Minibinder variants against long-chain-fatty-acid–CoA ligase

How can a small protein cover exposed nonpolar side chains while accommodating the charges around them? This site on long-chain-fatty-acid–CoA ligase poses that problem: its strands display methionine, isoleucine and aromatic rings among acidic and basic groups, which are costly to remove from water without a partner. Every structure here is computed, and each outcome reflects a prediction about the interface rather than a measured affinity.

Target sequence: MDSRVVNPETLEEVGVGEEGEIVSSGPQVMKGYWNRPEADEEAFFERDGRRFLRTGDIGMRDEEGYFFMVDRLKRMINVSGYNVWPAEVESALYGHPAIQEAAVISIPDERSGEAAKAMVVLEEEEKGKVSEEEIVEWAKGRMAAYKYPRSVEFIDELPKSGTGKILWRELQEREQEKIAEAK

Starting binder, 68 residues: QNLMFKLLGMRVKRVGNTYIYNYTAFVRKIGEKTPQKVYVTVYIDEDDEDKDDTPFFRFFENLQILFQ

Here is the predicted structure of the unmutated complex.
């Protein structure tokens, strides 16, 4: 089994420690999508005489050939050409003592194309004691300029699946609907 | 989390509207030297493929559960 990390736009392999899409090749992999021609066109590419499956997941590879997962490709937020991964931003936000839970979504931005927005559930004892702007400023001091959420919205709870998984796509869709209604 | 993995193999078959993915991998935590060989099965219903969960993402989630 041959697994690599590639740039998801160019499909060129990236170096050790660099983020990219995890792709895999092997005899068993090629049988997986083979009865779905249109899915196969999007899910596979050829390199070095091998057929690679695009996992749709972002990770990086270490010097020993082990992989780390970062986020889903579909969750990527493109901020002025920079890739912003909601899971990394969410992880950094959990460093704030007032934040109980956070989910990062994309919003449109005329200057940068997209920007990160954080949906935040505060710890109960912190409600009314910290502002959305204070969270933005805190994040700005702890993240690269393109990564920190440009806006924060406090909510009482995040939508979750039956297994307790935060439903980020539902938050994304609600935000898109709010933006459409404001027009 | 702090899990690392090397994929050794993946097999997939379709039964009705369900894709069954059988993964084989070496897995270890960061800082540990000895990997464990694991076999992980993931089930994907055809109508769930448009959700944000790929078979590979669910494989990784299952690894995190196994190593909690």
């Amino acid at each position: 089994m041959d697994s690599r990390v590639v740039n998801p736009e160019t499909l060129e392999e990236v170096g050790v420690g660099e983020e990219g899409e995890i792709v895999s090749s092997g005899p068993q992999v090629m049988k997986g999508y083979w009865n779905r021609p249109e899915a196969d066109e999007e899910a596979f590419f050829e390199r070095d005489g091998r057929r690679f499956l695009r996992t749709g997941d972002i990770g990086m590879r270490d010097e020993e050939g082990y992989f780390f997962m970062v986020d889903r490709l579909k969750r990527m937020i493109n901020v002025s050409g920079y890739n912003v991964w909601p899971a990394e931003v969410e992880s950094a936000l959990y460093g704030h003592p007032a934040i109980q839970e956070a989910a990062v979504i994309s919003i449109p931005d005329e200057r940068s194309g997209e920007a990160a927005k954080a949906m935040v559930v505060l710890e109960e004892e912190e409600k009314g004691k910290v502002s959305e702007e204070e969270i933005v400023e805190w994040a700005k001091g702890r993240m690269a300029a393109y990564k920190y959420p440009r806006s924060v919205e406090f909510i009482d709870e995040l939508p979750k699946s039956g297994t307790g998984k935060i439903l980020w796509r539902e938050l994304q869709e609600r935000e898109q609907e709010k933006i459409a209604e404001a027009k | 989390q702090n899990l690392m993995f090397k994929l050794l193999g993946m097999r997939v078959k379709r039964v009705g509207n369900t894709y069954i993915y059988n993964y084989t991998a070496f897995v270890r935590k960061i800082g540990e030297k000895t990997p464990q060989k694991v076999y992980v099965t993931v089930y994907i219903d055809e109508d769930d493929e448009d959700k944000d969960d790929t078979p590979f993402f669910r494989f990784f989630e299952n690894l995190q559960i196994l190593f909690q």

In the starting model, the binder's first strand pairs with the target through a backbone hydrogen bond from binder Phe5 to target Phe67, while a loop and helix lie against target Asp57, Met69 and Arg72. Each variant adds one mutation to the baseline, meaning the best design so far.

1. Binder Phe60, in the helix, rests on target Met69. Were the binder to take on p.Phe60Tyr, the predicted result would be essentially unchanged binding, so the baseline stays. Tyrosine keeps the Met69 contact, while binder Val12 loses its contact with target Gly32. The added hydroxyl appears to offer little.

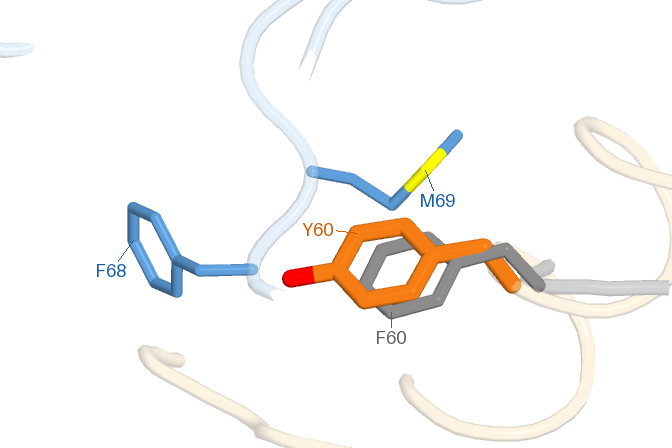
Close-up of p.Phe60Tyr, with the old side chain gray, the new one orange, and target Phe68 and Met69 blue. These views use one predicted model apiece and draw its polar contacts as dashes; the text goes by what most predictions agree on, which may be fewer bonds.

2. The mutation p.Met10Tyr is made in the binder's first strand, where methionine touches target Val29. The computed outcome is little change in binding, and methionine stays. Tyrosine also reaches Val29, suggesting that either side chain serves. Among other shifts, binder Phe57 trades its backbone hydrogen bond to target Asp57 for packing.

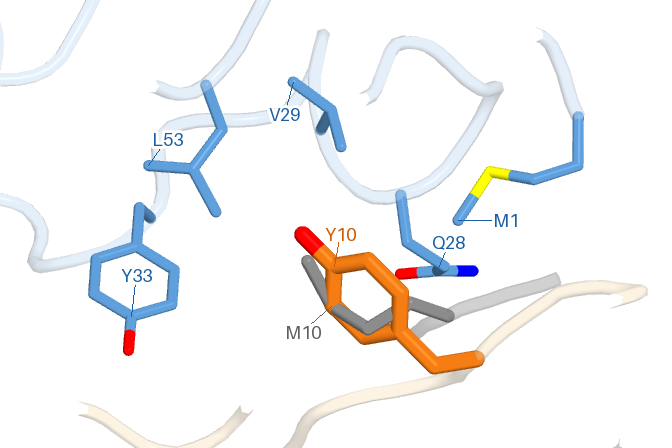
Binder p.Met10Tyr beside target Met1, Gln28 and Val29.

3. Binder Tyr19, on the second strand, hydrogen-bonds to target Arg36. Within the binder, p.Tyr19Asn decreases predicted affinity and is dropped. The model cannot place asparagine reliably; although it can form hydrogen bonds, it may be too short to reach Arg36.

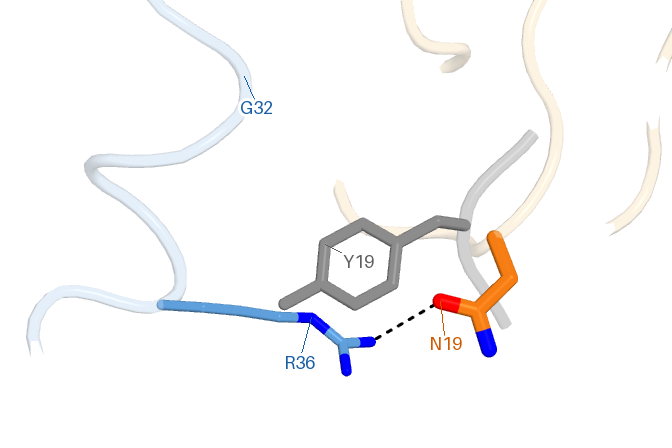
Binder p.Tyr19Asn with target Gly32 and Arg36.

4. Binder Asp52, in a loop, lies against target Trp168 and Arg169, forms a salt bridge with the latter, and hydrogen-bonds through its backbone to Arg72. With p.Asp52Arg, the binder is expected to grip worse, so aspartate stays. The new geometry is uncertain, but reversing the charge plausibly turns attraction to Arg169 into repulsion.

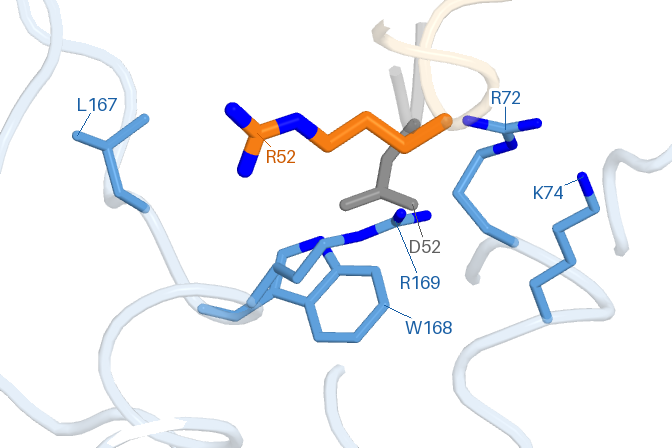
Binder p.Asp52Arg near target Arg72, Lys74, Trp168 and Arg169.

5. Here p.Asp53Gly is examined, replacing a binder loop residue that forms a salt bridge with target Lys165. Predicted binding is largely unaffected, and the baseline holds. No dependable placement emerges for glycine. The bridge may contribute little, as is common when water competes for both charges.

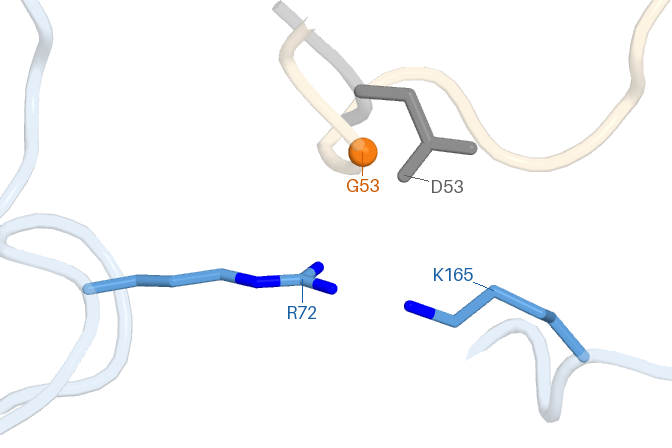
Binder p.Asp53Gly with target Arg72 and Lys165.

6. The binder is altered by p.Thr54Ser, where a loop threonine hydrogen-bonds to target Asp57 and the backbone of target Thr55. Its modelled grip stays about as it was, and threonine is retained. Serine keeps only the Asp57 bond, which suggests that the bond to Thr55 is dispensable.

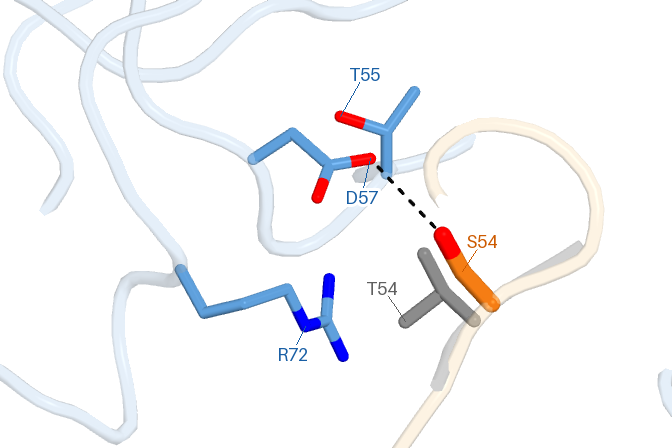
Binder p.Thr54Ser beside target Thr55, Asp57 and Arg72.

7. Binder Phe57, in the helix, leans on target Arg72 and hydrogen-bonds through its backbone to target Asp57. Were the binder to take on p.Phe57Trp, predicted binding would improve, and this variant becomes the baseline. Tryptophan lacks that hydrogen bond but contacts target Asp57, Met69, Asp71 and Arg72. Its larger ring system probably helps by covering more of the target's strands, including the nonpolar portions of charged residues.

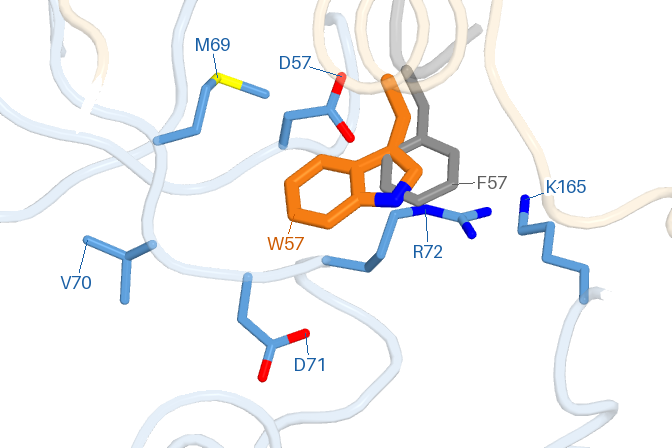
Binder p.Phe57Trp among target Asp57, Met69, Asp71 and Arg72.

8. A change is made to the binder, p.Trp57Gln, replacing the rings that span target Asp57, Met69, Asp71 and Arg72. The outcome is a decline in computed binding, so tryptophan remains. Glutamine's position is unresolved, but a smaller, flexible amide is unlikely to reproduce that broad contact.

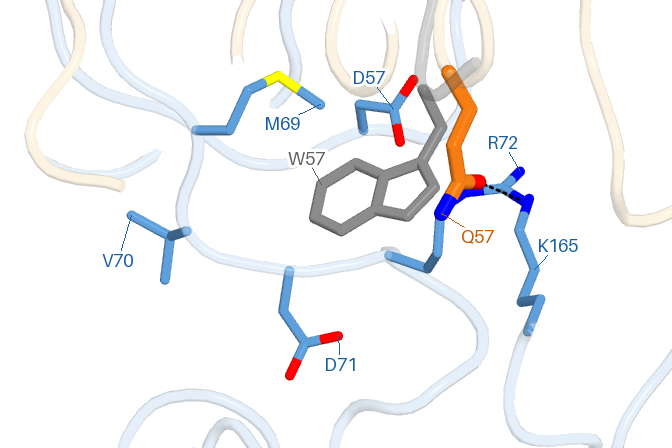
Binder p.Trp57Gln among target Asp57, Met69, Asp71 and Arg72.

9. Binder Glu61, in the helix, touches target Lys165 and forms a salt bridge with it. The p.Glu61Trp mutation decreases the binder's predicted affinity and is set aside. Tryptophan still touches Lys165 but cannot pair with its charge. That loss seems to outweigh any relief from binder Arg58 no longer sitting near the same positive lysine.

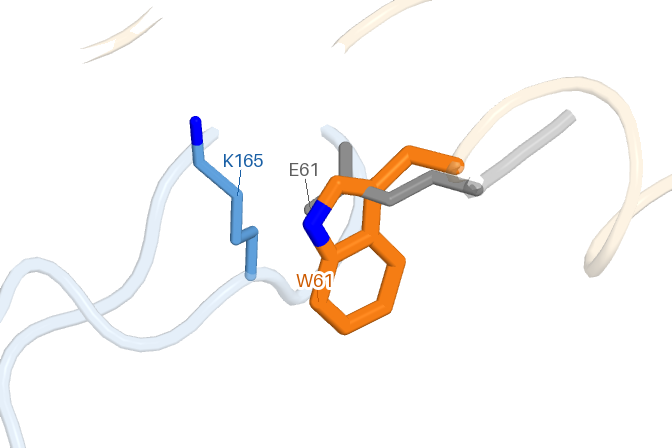
Binder p.Glu61Trp beside target Lys165.

10. Binder Trp57 lies across target Asp57, Met69, Asp71 and Arg72. With p.Trp57Asp, the binder grips worse in the prediction, and the baseline stands. Aspartate cannot be located with confidence. It presumably gives up the aromatic packing, and it may also be repelled by the two target aspartates.

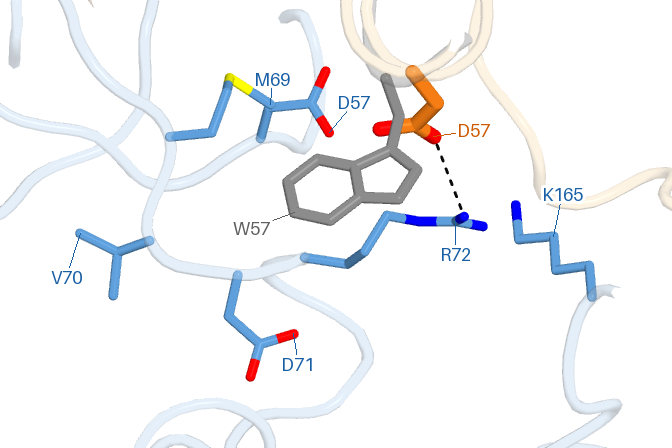
Binder p.Trp57Asp among target Asp57, Met69, Asp71 and Arg72.

11. Here p.Phe56Leu is examined, at a binder helix position that touches target Ile22 and Thr55 in the current baseline. Predicted binding is enhanced, and leucine is carried forward alongside Trp57. It keeps both contacts and adds target Asp57 and Met69, which phenylalanine reaches in the starting design. The smaller, branched side chain may fit better beside the bulky tryptophan.

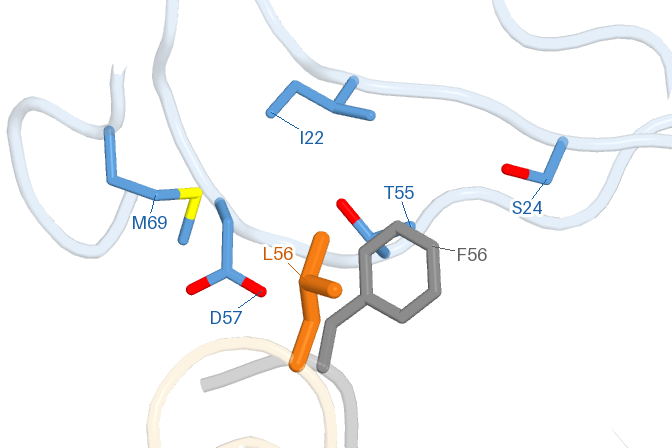
Binder p.Phe56Leu near target Ile22, Thr55, Asp57 and Met69.

12. The binder is altered by p.Leu56Lys, where leucine nestles among target Ile22, Thr55, Asp57 and Met69. Its modelled grip is greatly loosened, so leucine stays. Lysine exchanges that packing for a hydrogen bond to target Ser24, probably poor compensation for placing a charge in a partly nonpolar patch. Elsewhere, binder Arg11 leaves target Gln28, and binder Asp52 loses target Trp168 while gaining a backbone hydrogen bond to target Arg72.

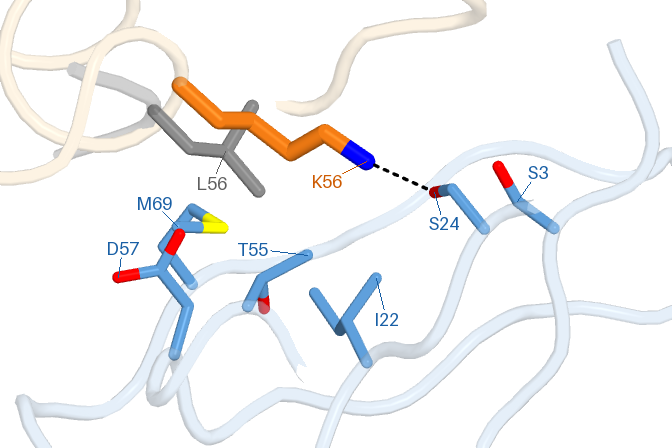
Binder p.Leu56Lys near target Ile22, Ser24, Thr55, Asp57 and Met69.

13. Binder Leu7, on the first strand, contacts target Met1. Were the binder to take on p.Leu7Ala, expected binding would be much the same, so the baseline is unchanged. Alanine only grazes Met1, but binder Met10 gains contact with target Gln28, and binder Val12 gains backbone hydrogen bonds to target Gln28 and Lys31. These may offset the lost packing.

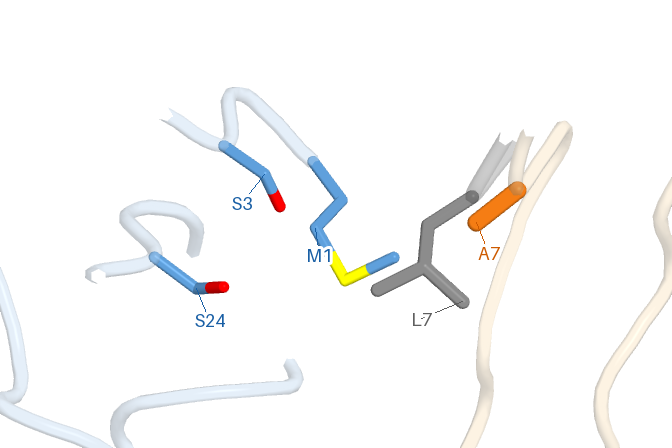
Binder p.Leu7Ala with target Met1, Ser3 and Ser24.

14. The mutation p.Pro35Phe is made in a binder loop that just brushes target Tyr66. The predicted outcome is no appreciable change in binding, and proline stays. Phenylalanine's contact is equally marginal, so the position is probably too peripheral for the rings to stack.

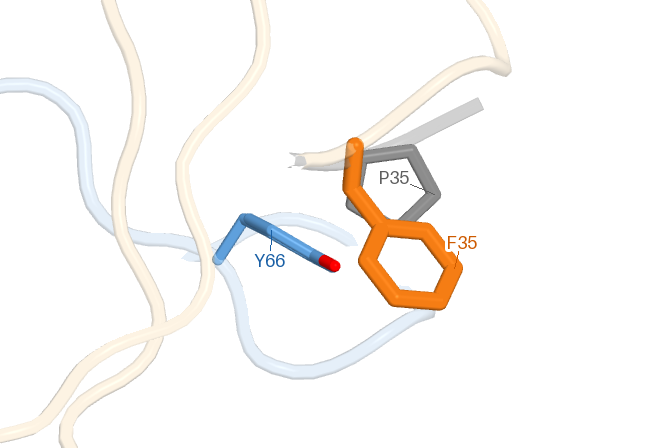
Binder p.Pro35Phe with target Tyr66.

15. Binder Phe60 sits against target Met69. Within the helix, p.Phe60Ile scarcely alters predicted affinity and is not adopted. Isoleucine maintains the contact, as tyrosine does, suggesting that nonpolar bulk suffices here with or without a ring.

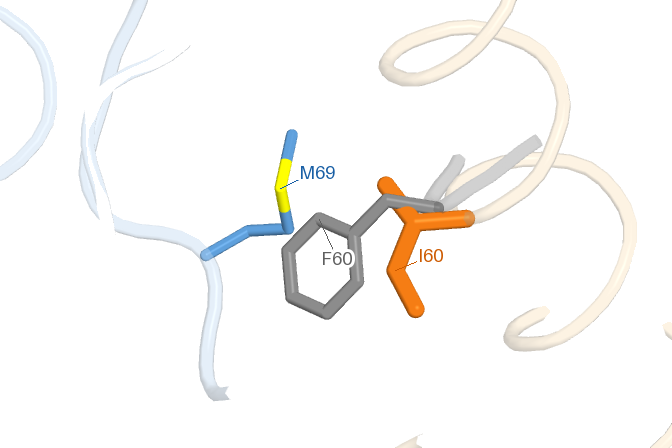
Binder p.Phe60Ile beside target Met69.

16. In this baseline, binder Trp57 covers target Met69, Val70, Asp71 and Arg72. With p.Trp57Arg, the binder is predicted to grip far worse, and tryptophan is kept. Arginine forms a salt bridge with target Asp57, touches Met69 and Asp71, and hydrogen-bonds to the Asp71 backbone, but it also brings positive charge close to Arg72. Repulsion and lost aromatic packing probably outweigh the new polar bonds.

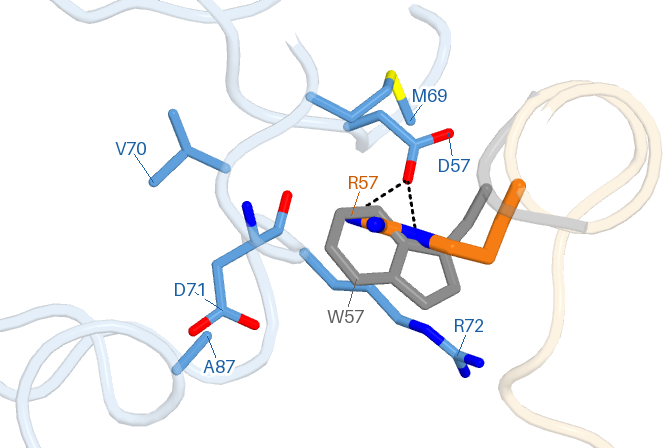
Binder p.Trp57Arg among target Asp57, Met69, Val70, Asp71 and Arg72.

17. Here p.Leu66Lys is examined, at a binder helix position with no consistent target contact. Computed binding is essentially unaffected, and the baseline holds. Lysine finds no lasting partner either, presumably because the position lies outside the interface.

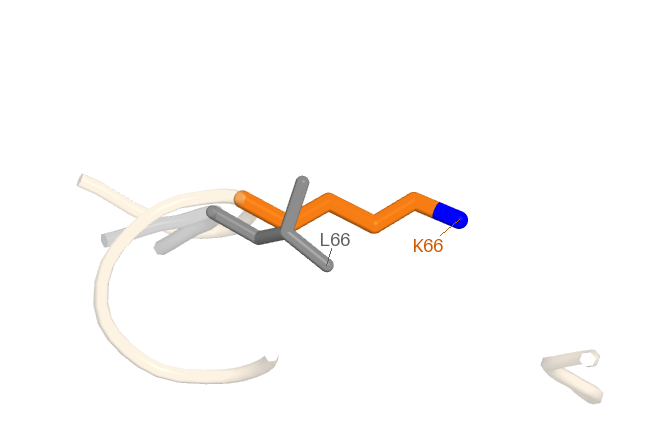
Binder p.Leu66Lys, with no target residue close enough to draw.

18. The binder is altered by p.Gly9Asp, where a first-strand glycine scarcely reaches target Met1. Its predicted grip is tightened, and this variant becomes the baseline. Aspartate also only skims Met1, although neighbouring binder Met10 now rests against that residue. A local shift of the strand is possible, but the contacts do not clearly explain the gain.

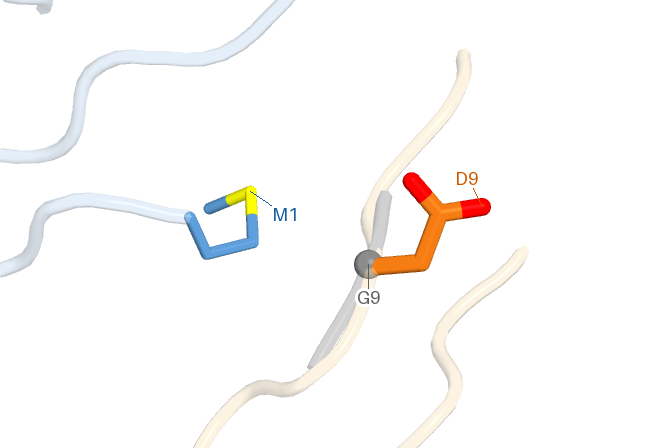
Binder p.Gly9Asp with target Met1.

The best design overall combines p.Phe57Trp, p.Phe56Leu and p.Gly9Asp. It ranks far above the start in predicted binding, and its interface is modelled with confidence.

Final binder: QNLMFKLLDMRVKRVGNTYIYNYTAFVRKIGEKTPQKVYVTVYIDEDDEDKDDTPLWRFFENLQILFQ

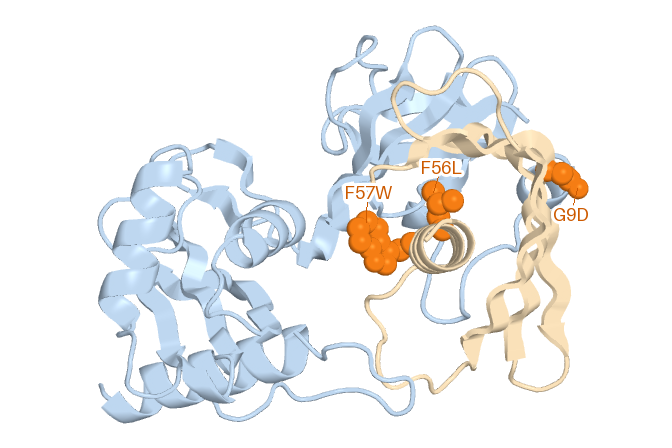
The whole final complex, with the target pale blue, the binder pale orange, and side chains that differ from the start as orange spheres.

Against this target, the predictions favor a binder helix with a broad aromatic side chain at position 57 and a compact nonpolar one at 56. Binder Trp57 covers target Met69 through Arg72, while Leu56 meets target Ile22, Thr55 and Met69. Binder position 60 accepts phenylalanine, tyrosine or isoleucine.

Around this core, they favor acidic binder residues at 52, facing target Lys74 and Arg169, and at 61, facing target Lys165. On the binder's strands, tyrosine is preferred to asparagine at 19, and aspartate to glycine at 9. The backbone pairing of binder Phe5 with target Phe67 persists in the final model, though no variant tests it. Binder positions 7, 10, 35, 53, 54 and 66 tolerate the substitutions tried.

The changes to avoid in the binder, according to the predictions, are arginine at 52, tryptophan at 61, and polar or charged replacements in the core, above all lysine at 56 and arginine at 57, even though both make new polar bonds.